# Shaping a nanobody against a phage protein from Gammaproteobacteria

The target was a phage protein from Gammaproteobacteria, and the sequence used may represent only one of its domains. The binder was a 117-residue nanobody (VHH). None of these binders was made or assayed, so every structure and binding effect here is a prediction.

Target sequence: MTEFWVIDTKVKVSPESSYEQDGSEWYYGRSVVPARSVEEAIQLLSRSLKAKHVYIENILAVINYDHQNWNSVDDEQYKTTESYEKSKEKNDVVTAVLASGLYLEAE

Starting nanobody: QVQLQESGGGLVQAGGSLRLSCAASGSISSTYFMGWYRQAPGKQRELVAVINNELTIYADSVKGRFTISRDNAKNTVYLQMDSLRPEDTAVYYCNAFDFDDVDANYWGQGTQVTVSS

Predicted starting complex, target first:
């Protein structure tokens, strides 16, 4: 049975990547991954990010997506429900935003 | 290439404790998760607990009773199993998988844990 996994990562972004970069050493992302298990989800995420020249340094959190536990504050800040709907529609990994350490500290 | 050796299984009464160990030989990097899955007769293998760096992931059925930890100097992971229940009876398999390499997925031979009423 396919589940949807919300995975938070600390990553390095290669200069070849099309993701926006501001010179930070580290970037932080939230992704939604359709997979049958947590290990499959993590592997699919790593492969998806590598194809975009993004490399996982740490996996910070892994949570099953649960409509009942996902509140409006998370959606406003992280767009998790939007990413879930896109992931469900595409049956594919969706990575919403890569936020830099420098950007997060300035806010 | 990684080889895994489990130890610590056995027979225990309900409410008791066991500690499983899994020693890895070979090269283990920061992209590996290590931990345990279990399989009871007639059931599918299920995740019990895995650890990567600071992240621990537990099955809901074992949260608060089981604790996974890692000794990086010995390439060994431990599963402390407290408040054991008969439904915890299963073969416990050590696993190591590299989230950066789909071919790097290794399993131990398994150790039997039996929890009697």
């Amino acid at each position: 049975m396919t589940e949807f996994w919300v995975i938070d990562t600390k990553v390095k972004v290669s200069p070849e990547s099309s993701y926006e970069q501001d010179g930070s050493e580290w970037y932080y992302g939230r992704s939604v991954v359709p997979a049958r298990s947590v290990e499959e989800a993590i592997q699919l995420l790593s492969r998806s990010l590598k194809a975009k020249h993004v490399y996982i340094e740490n996996i910070l959190a892994v949570i099953n997506y649960d409509h009942q536990n996902w509140n409006s504050v998370d959606d406003e800040q992280y767009k998790t429900t939007e990413s879930y709907e896109k992931s469900k529609e595409k049956n594919d990994v969706v990575t919403a935003v890569l936020a830099s350490g420098l950007y997060l500290e300035a806010e | 290439q990684v080889q895994l050796q489990e130890s610590g299984g056995g027979l225990v009464q309900a409410g008791g404790s066991l500690r499983l160990s899994c020693a890895a030989s070979g090269s283990i990097s920061s992209t590996y998760f290590m931990g345990w899955y279990r399989q009871a007769p007639g059931k599918q293998r299920e995740l019990v607990a895995v650890i990567n760096n600071e992240l621990t992931i537990y099955a809901d059925s074992v949260k608060g009773r089981f604790t996974i930890s890692r000794d990086n100097a010995k390439n060994t992971v431990y599963l402390q199993m407290d408040s054991l229940r008969p439904e915890d009876t299963a073969v416990y398999y050590c696993n190591a998988f590299d989230f950066d390499d789909v071919d790097a997925n290794y399993w131990g031979q398994g150790t039997q844990v039996t929890v009697s009423s």

Residues are numbered sequentially along each chain, with no antibody numbering scheme. The site on the target combined helical residues (Val38, Glu39, Ile42, Gln43, Ser46, Arg47 and Lys50) with strand residues (Ile56 and Asn58 through Val62).

In the starting model, the binder's CDR1 residue Phe33 lay against target Ile42 and Ile59, while Leu55 and Ile57 of CDR2 met target Ile59 and Val62, respectively. Framework Tyr37 hydrogen-bonded to target Glu39, and CDR3 residues 97 to 100 ran along the helical part of the site. Each candidate carried substitutions in the nanobody and was compared with the current lead, the best design up to that point.

## 1. Tyr32→Phe

With Tyr32→Phe in CDR1, the candidate was predicted to bind more tightly than the starting design. Neither ring made a lasting contact with the target, and the backbone of binder Phe99 lost a hydrogen bond to target Ser46. The contacts did not explain the gain, though removing the hydroxyl may have affected how the loop settled. This candidate became the current lead.

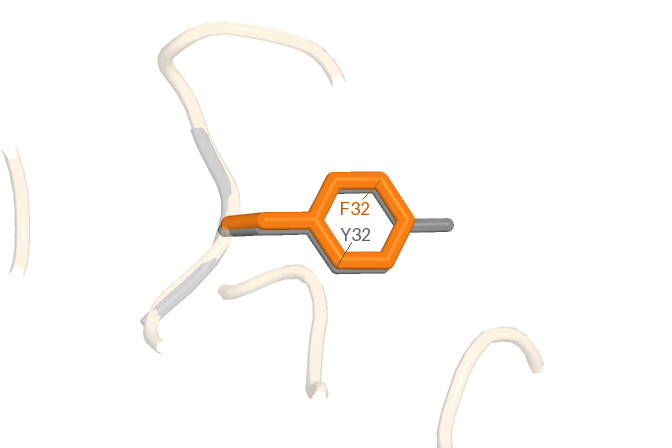
Tyr32→Phe, with the old side chain in gray and the new one in orange; target residues, blue in these close-ups, are too distant to appear here. Throughout, dashed lines are the polar contacts of just the one model drawn; the text counts only contacts that most of the models share.

## 2. Met34→Leu and Val102→Glu

Combining Met34→Leu in CDR1 with Val102→Glu in CDR3 gave what was expected to be a stronger binder. Position 34 had no persistent target contact in either form. Val102 had only grazed target Gln43 and Arg47, whereas the longer, negatively charged glutamate rested against Gln43 and formed a salt bridge with Arg47. That charge pairing was a plausible source of the gain, but the substitutions were not separated. Both were carried forward.

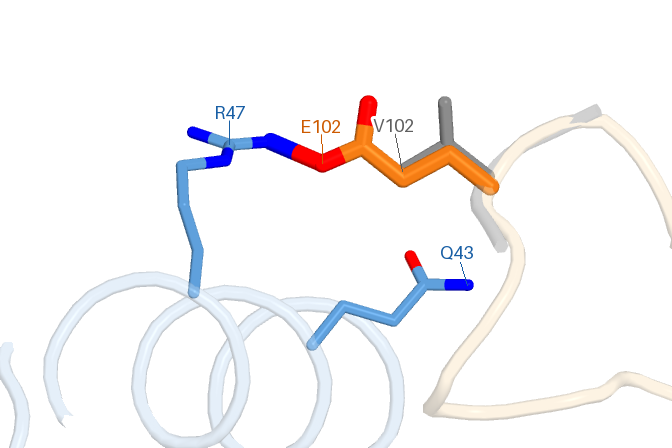
Val102→Glu beside target Gln43 and Arg47.

## 3. Glu102→Asp

Glu102→Asp left predicted binding essentially unchanged. The shorter aspartate kept the salt bridge with target Arg47 but no longer lay against Gln43, suggesting that the charge mattered more than the extra reach. The current lead kept Glu102.

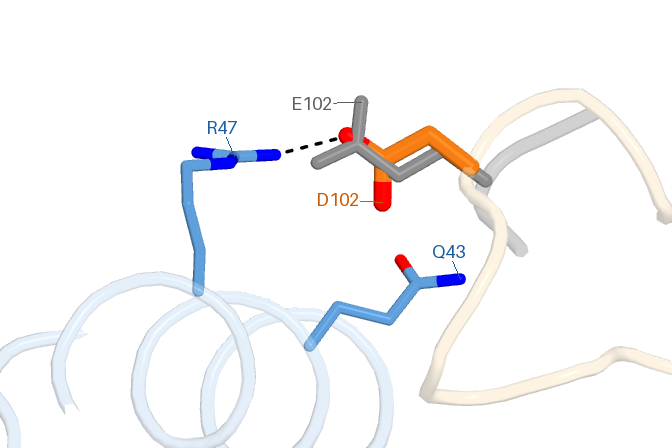
Glu102→Asp with target Gln43 and Arg47.

## 4. Phe97→Leu

The candidate carrying Phe97→Leu in CDR3 was predicted to bind much more weakly. In the current lead, the phenyl ring rested against target Glu39; with leucine, the complex could not be modelled reliably. Leucine is hydrophobic but smaller and not flat, so this spot may have needed a broad ring. Phe97 stayed.

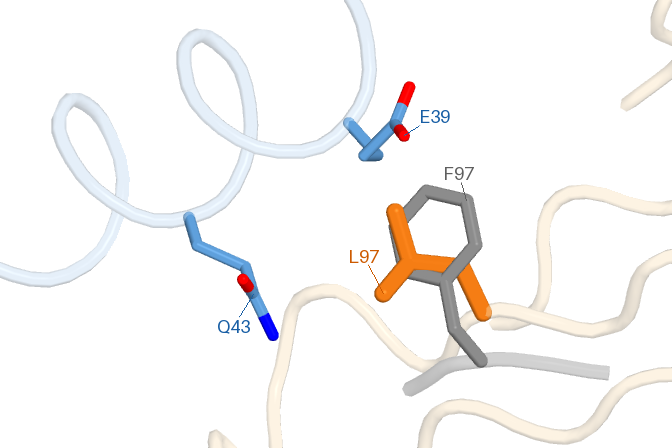
Phe97→Leu near target Glu39 and Gln43.

## 5. Phe33→Met

Phe33→Met in CDR1 was expected to make a weaker binder. Phenylalanine had bridged target Ile42 in the helix and Ile59 in the strand, but methionine held only Ile42. A hydrogen bond from binder Asp60 to target His67 also disappeared. The slim, flexible side chain probably covered the hydrophobic patch less fully than the ring, and it was not adopted.

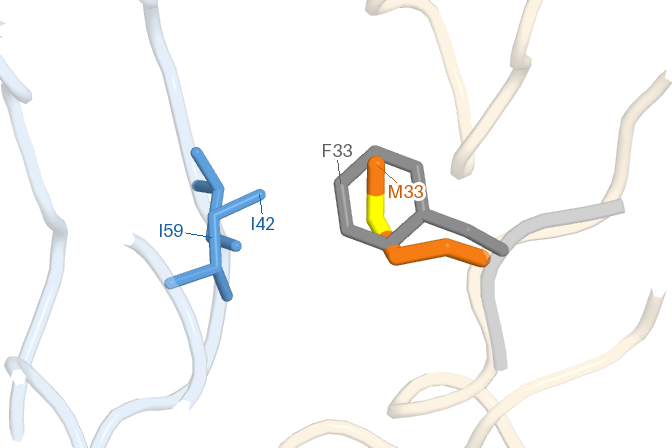
Phe33→Met with target Ile42 and Ile59.

## 6. Leu55→Arg and Phe99→Tyr

With Leu55→Arg in CDR2 and Phe99→Tyr in CDR3, the nanobody was predicted to bind far more weakly. Leu55 had contacted target Ile59, and Phe99 had nestled among target Ile42, Ile56 and Ile59. No dependable binding arrangement emerged for the candidate. The pair brought a charge and a hydroxyl to a nonpolar surface, and this result alone could not apportion the loss. Neither was kept.

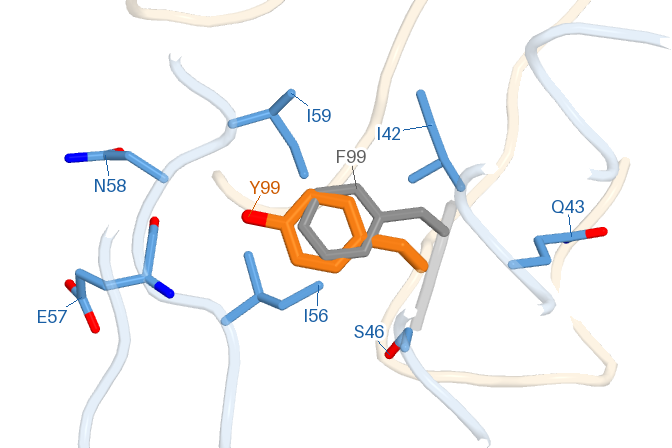
Phe99→Tyr among target Ile42, Gln43, Ser46 and Ile56 through Ile59.

## 7. Leu55→Ile

Leu55→Ile produced a candidate expected to be a weaker binder. Isoleucine retained the contact with target Ile59 and also reached Leu60 and Ala61, while binder Glu54 gained a hydrogen bond to target Asn58 and touched Leu60. In CDR3, the hydrogen bond to target Ser46 passed from Asp100 to the backbone of Phe99.

The added contacts did not account for the decline. Isoleucine branches closer to the backbone than leucine and may have shifted the fit unfavorably. The current lead retained Leu55.

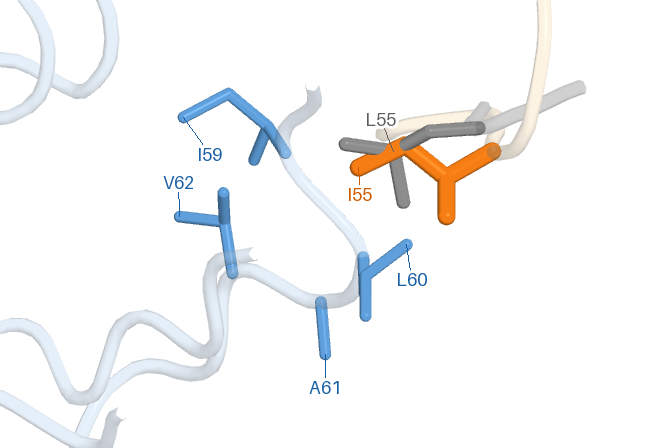
Leu55→Ile along target Ile59, Leu60, Ala61 and Val62.

## 8. Leu55→Phe and Phe99→Thr

Pairing Leu55→Phe with Phe99→Thr was predicted to make the nanobody bind much more weakly. Both original residues had lain against the target's isoleucine patch, and the candidate had no trustworthy placement on the target. Small, polar threonine may have left the patch uncovered, or the bulkier ring at 55 may have fitted poorly. The effects could not be separated, and both substitutions were dropped.

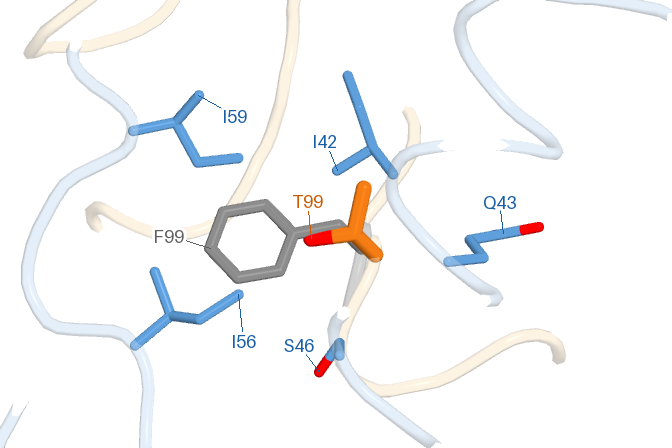
Phe99→Thr, overlaid on the current lead's pose, with target Ile42, Gln43, Ser46, Ile56 and Ile59.

## 9. Phe33→Ile

The Phe33→Ile candidate was expected to be a far weaker binder. Like methionine, isoleucine kept target Ile42 and lost Ile59, so hydrophobic character alone seemed insufficient without the ring's span. The contacts did not show why isoleucine fared worse than methionine. Phe33 remained.

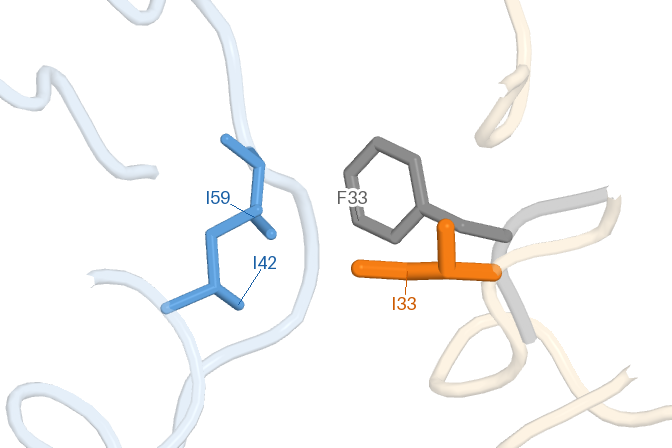
Phe33→Ile with target Ile42 and Ile59.

## 10. Phe97→Arg

After Phe97→Arg, the nanobody was predicted to bind far more weakly. Arginine might in principle have paired with target Glu39, against which the ring had rested, but no credible complex was obtained. Together with the leucine result, this suggested that an aromatic surface mattered more here than an opposite charge. The current lead was unchanged.

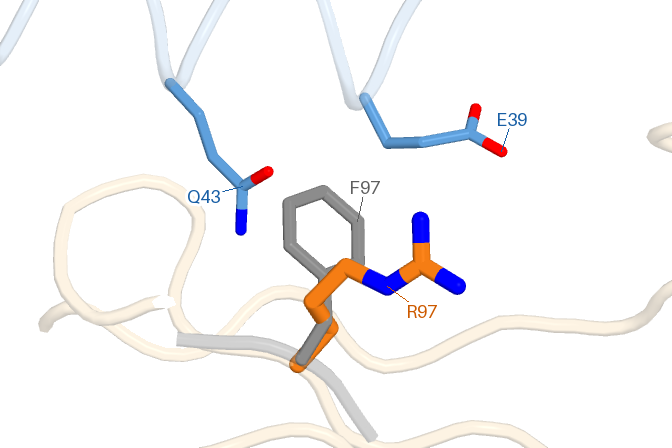
Phe97→Arg, superimposed on the current lead's pose, near target Glu39 and Gln43.

## 11. Asp98→Ser and Phe99→Leu

The neighboring CDR3 substitutions Asp98→Ser and Phe99→Leu gave what was expected to be a much weaker binder. Asp98 had made a backbone hydrogen bond to target Gln43, and Phe99 had filled the space among target Ile42, Ile56 and Ile59. The candidate's position on the target was too uncertain to assign contacts. Serine has the same backbone groups as aspartate, which made the lost ring the likelier cause, though unproven by this pair. Neither substitution was retained.

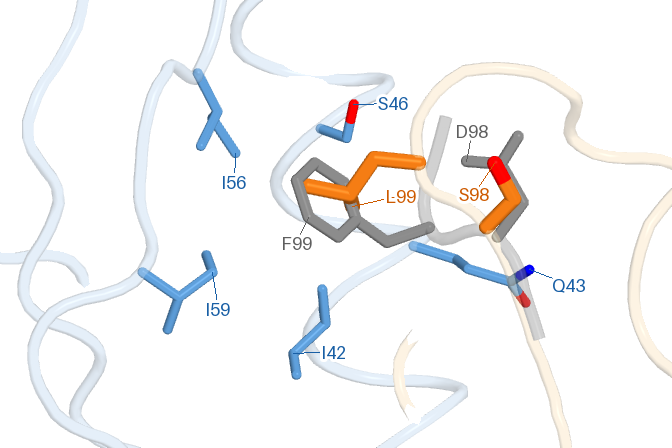
Phe99→Leu and Asp98→Ser with target Ile42, Gln43, Ser46, Ile56 and Ile59.

## 12. Asp98→Ser and Glu102→Asp

With Asp98→Ser and Glu102→Asp, the candidate was predicted to bind about as tightly as the current lead. Ser98 preserved the backbone hydrogen bond to target Gln43, and Asp102 kept the Arg47 salt bridge while giving up its Gln43 contact. Target Ser46 again traded binder Asp100 for the Phe99 backbone as its partner. Serine thus appeared tolerable at 98, pointing further toward Leu99 in the previous candidate. The current lead stood.

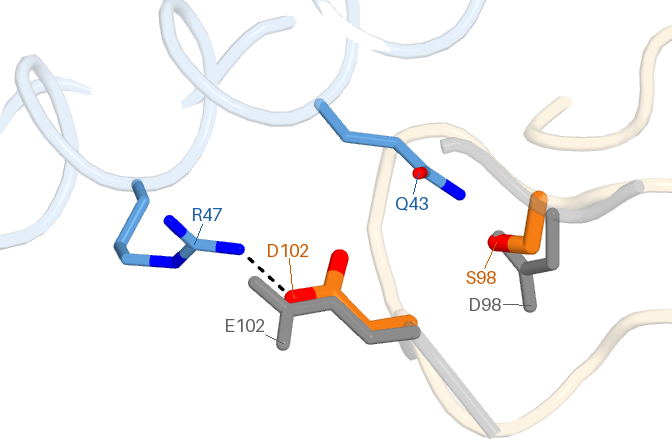
Glu102→Asp and Asp98→Ser beside target Gln43 and Arg47.

## 13. Asp100→Val

Asp100→Val in CDR3 was expected to yield a far weaker binder. Aspartate had hydrogen-bonded to target Ser46 and held Lys50 through a salt bridge and a backbone hydrogen bond. Valine merely brushed target Ser46 and Ile56.

Elsewhere, binder Leu55 reached target Leu60, Phe97 reached target Ile42, and the Phe99 backbone bonded to Ser46, but these gains did not compensate. Because the previous candidate had lost the Asp100 bond to Ser46 without evident cost, the link to Lys50 was probably the more important loss. Asp100 was kept.

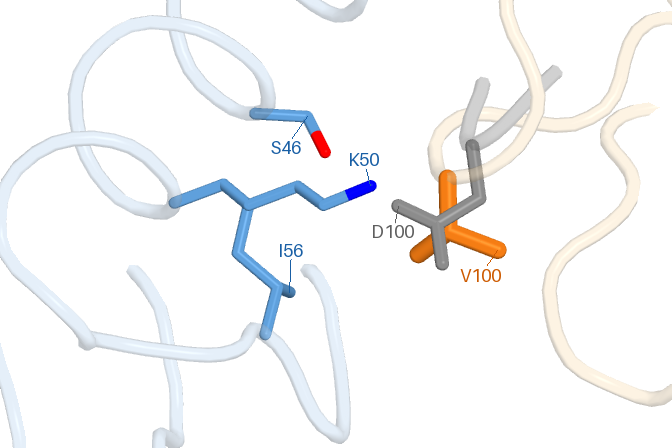
Asp100→Val with target Ser46, Lys50 and Ile56.

## 14. Leu55→Gly

The nanobody with Leu55→Gly was predicted to bind much more weakly. Glycine removed the side chain that had met target Ile59, and the modelled complex became unreliable. Lost hydrophobic contact and a looser CDR2 backbone could each have contributed. Leucine stayed in place.

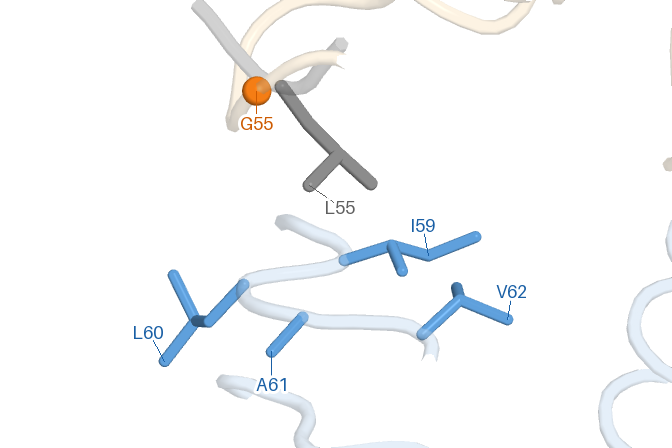
Leu55→Gly, laid over the current lead's pose, with target Ile59 through Val62.

## 15. Phe97→Trp

With Phe97→Trp, the candidate was expected to be a stronger binder. Phenylalanine had contacted only target Glu39 in the current lead, whereas the larger indole spread across Glu39, Ile42 and Gln43. The gain came despite loss of the hydrogen bond between binder Asp60 and target His67. Wider aromatic coverage of the helix was the likely reason, consistent with the leucine and arginine results. This candidate became the current lead.

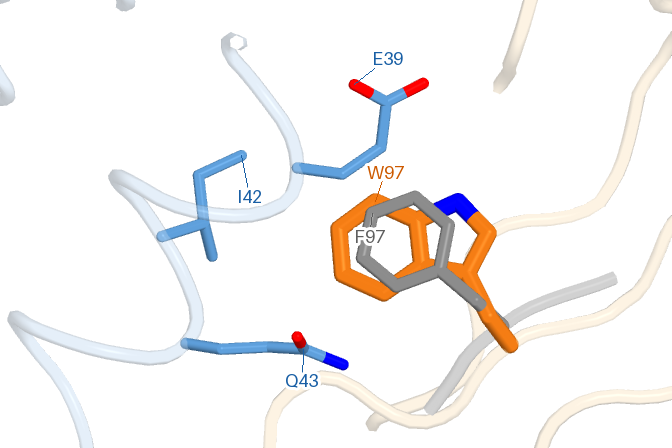
Phe97→Trp against target Glu39, Ile42 and Gln43.

## 16. Leu55→Lys

Leu55→Lys was predicted to make the nanobody bind far more weakly. Where leucine had sat against target Ile59, lysine only skimmed Ile59 through Val62. Binder Phe99 gained contact with target Ser46, and Glu102 slipped off target Gln43. A charged side chain probably suited this nonpolar strand poorly, and it was not carried forward.

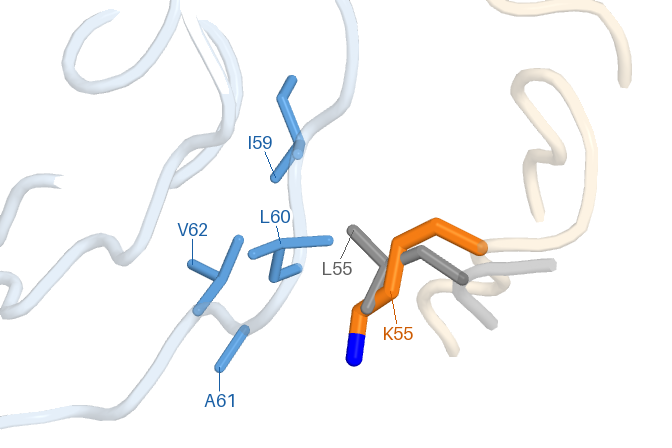
Leu55→Lys along target Ile59 through Val62.

## 17. Phe99→Leu

On its own, Phe99→Leu was expected to give a much weaker binder. Leucine still met target Ile42 and Ile56 but lost Ile59. Binder Asp100 also lost its hydrogen bond to target Ser46, and Glu102 its contact with Gln43. The smaller side chain apparently could not span the patch, supporting the earlier suspicion about Leu99. The current lead kept Phe99.

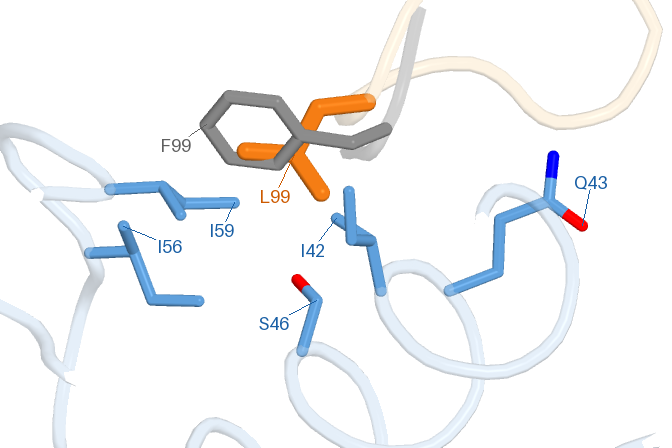
Phe99→Leu with target Ile42, Gln43, Ser46, Ile56 and Ile59.

## 18. Thr31→Ser and Phe99→Tyr

Thr31→Ser in CDR1 together with Phe99→Tyr made little difference to predicted binding. Position 31 had no stable target contact before or after, and tyrosine maintained the ring's contacts with target Ile42, Ile56 and Ile59. The hydroxyl therefore seemed tolerable. This made Arg55 the likelier problem in candidate 6, although the backgrounds differed. The current lead was retained.

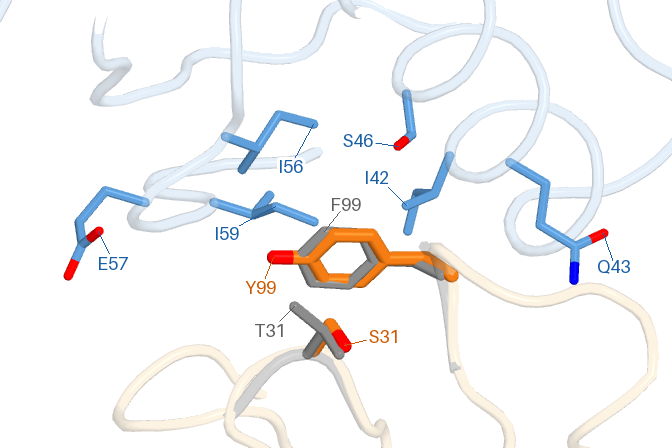
Phe99→Tyr and Thr31→Ser, with target Ile42, Gln43, Ser46, Ile56, Glu57 and Ile59.

## The final design

The best design overall was candidate 15, which carried Tyr32→Phe, Met34→Leu, Phe97→Trp and Val102→Glu. It was predicted to bind far more tightly than the starting nanobody, with moderate confidence in the modelled interface.

Final nanobody: QVQLQESGGGLVQAGGSLRLSCAASGSISSTFFLGWYRQAPGKQRELVAVINNELTIYADSVKGRFTISRDNAKNTVYLQMDSLRPEDTAVYYCNAWDFDDEDANYWGQGTQVTVSS

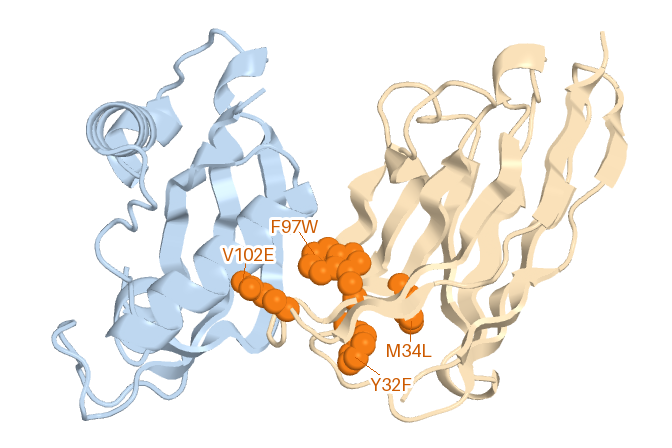
The final complex, with the target in pale blue, the binder in pale orange and the side chains that differ from the start as orange spheres.

## What this target wants from a binder

The predictions favored aromatic rings over the target's hydrophobic patch of Ile42, Ile56 and Ile59. That meant phenylalanine at binder position 33 and phenylalanine, or apparently tyrosine, at 99. Tryptophan at 97 extended the coverage across target Glu39, Ile42 and Gln43. Leucine was the preferred residue at 55, against target Ile59. Binder Tyr37 and Ile57 also sat in the final interface, at target Glu39 and Val62, but were never varied.

Beside the patch, the predictions favored acidic side chains facing the target's basic residues: aspartate at 100 for Lys50, and glutamate or aspartate at 102 for Arg47. Serine appeared acceptable at 31 and 98. Phe32 improved predicted binding without a lasting target contact, while the separate effect of Leu34 remained unknown.

The changes to avoid, by these predictions, were nonaromatic residues at 33, 97 or 99, a positive charge or glycine at 55, and loss of the acid at 100. Even isoleucine at 55 was disfavored despite touching more of the target, so added contacts alone did not signal a better design.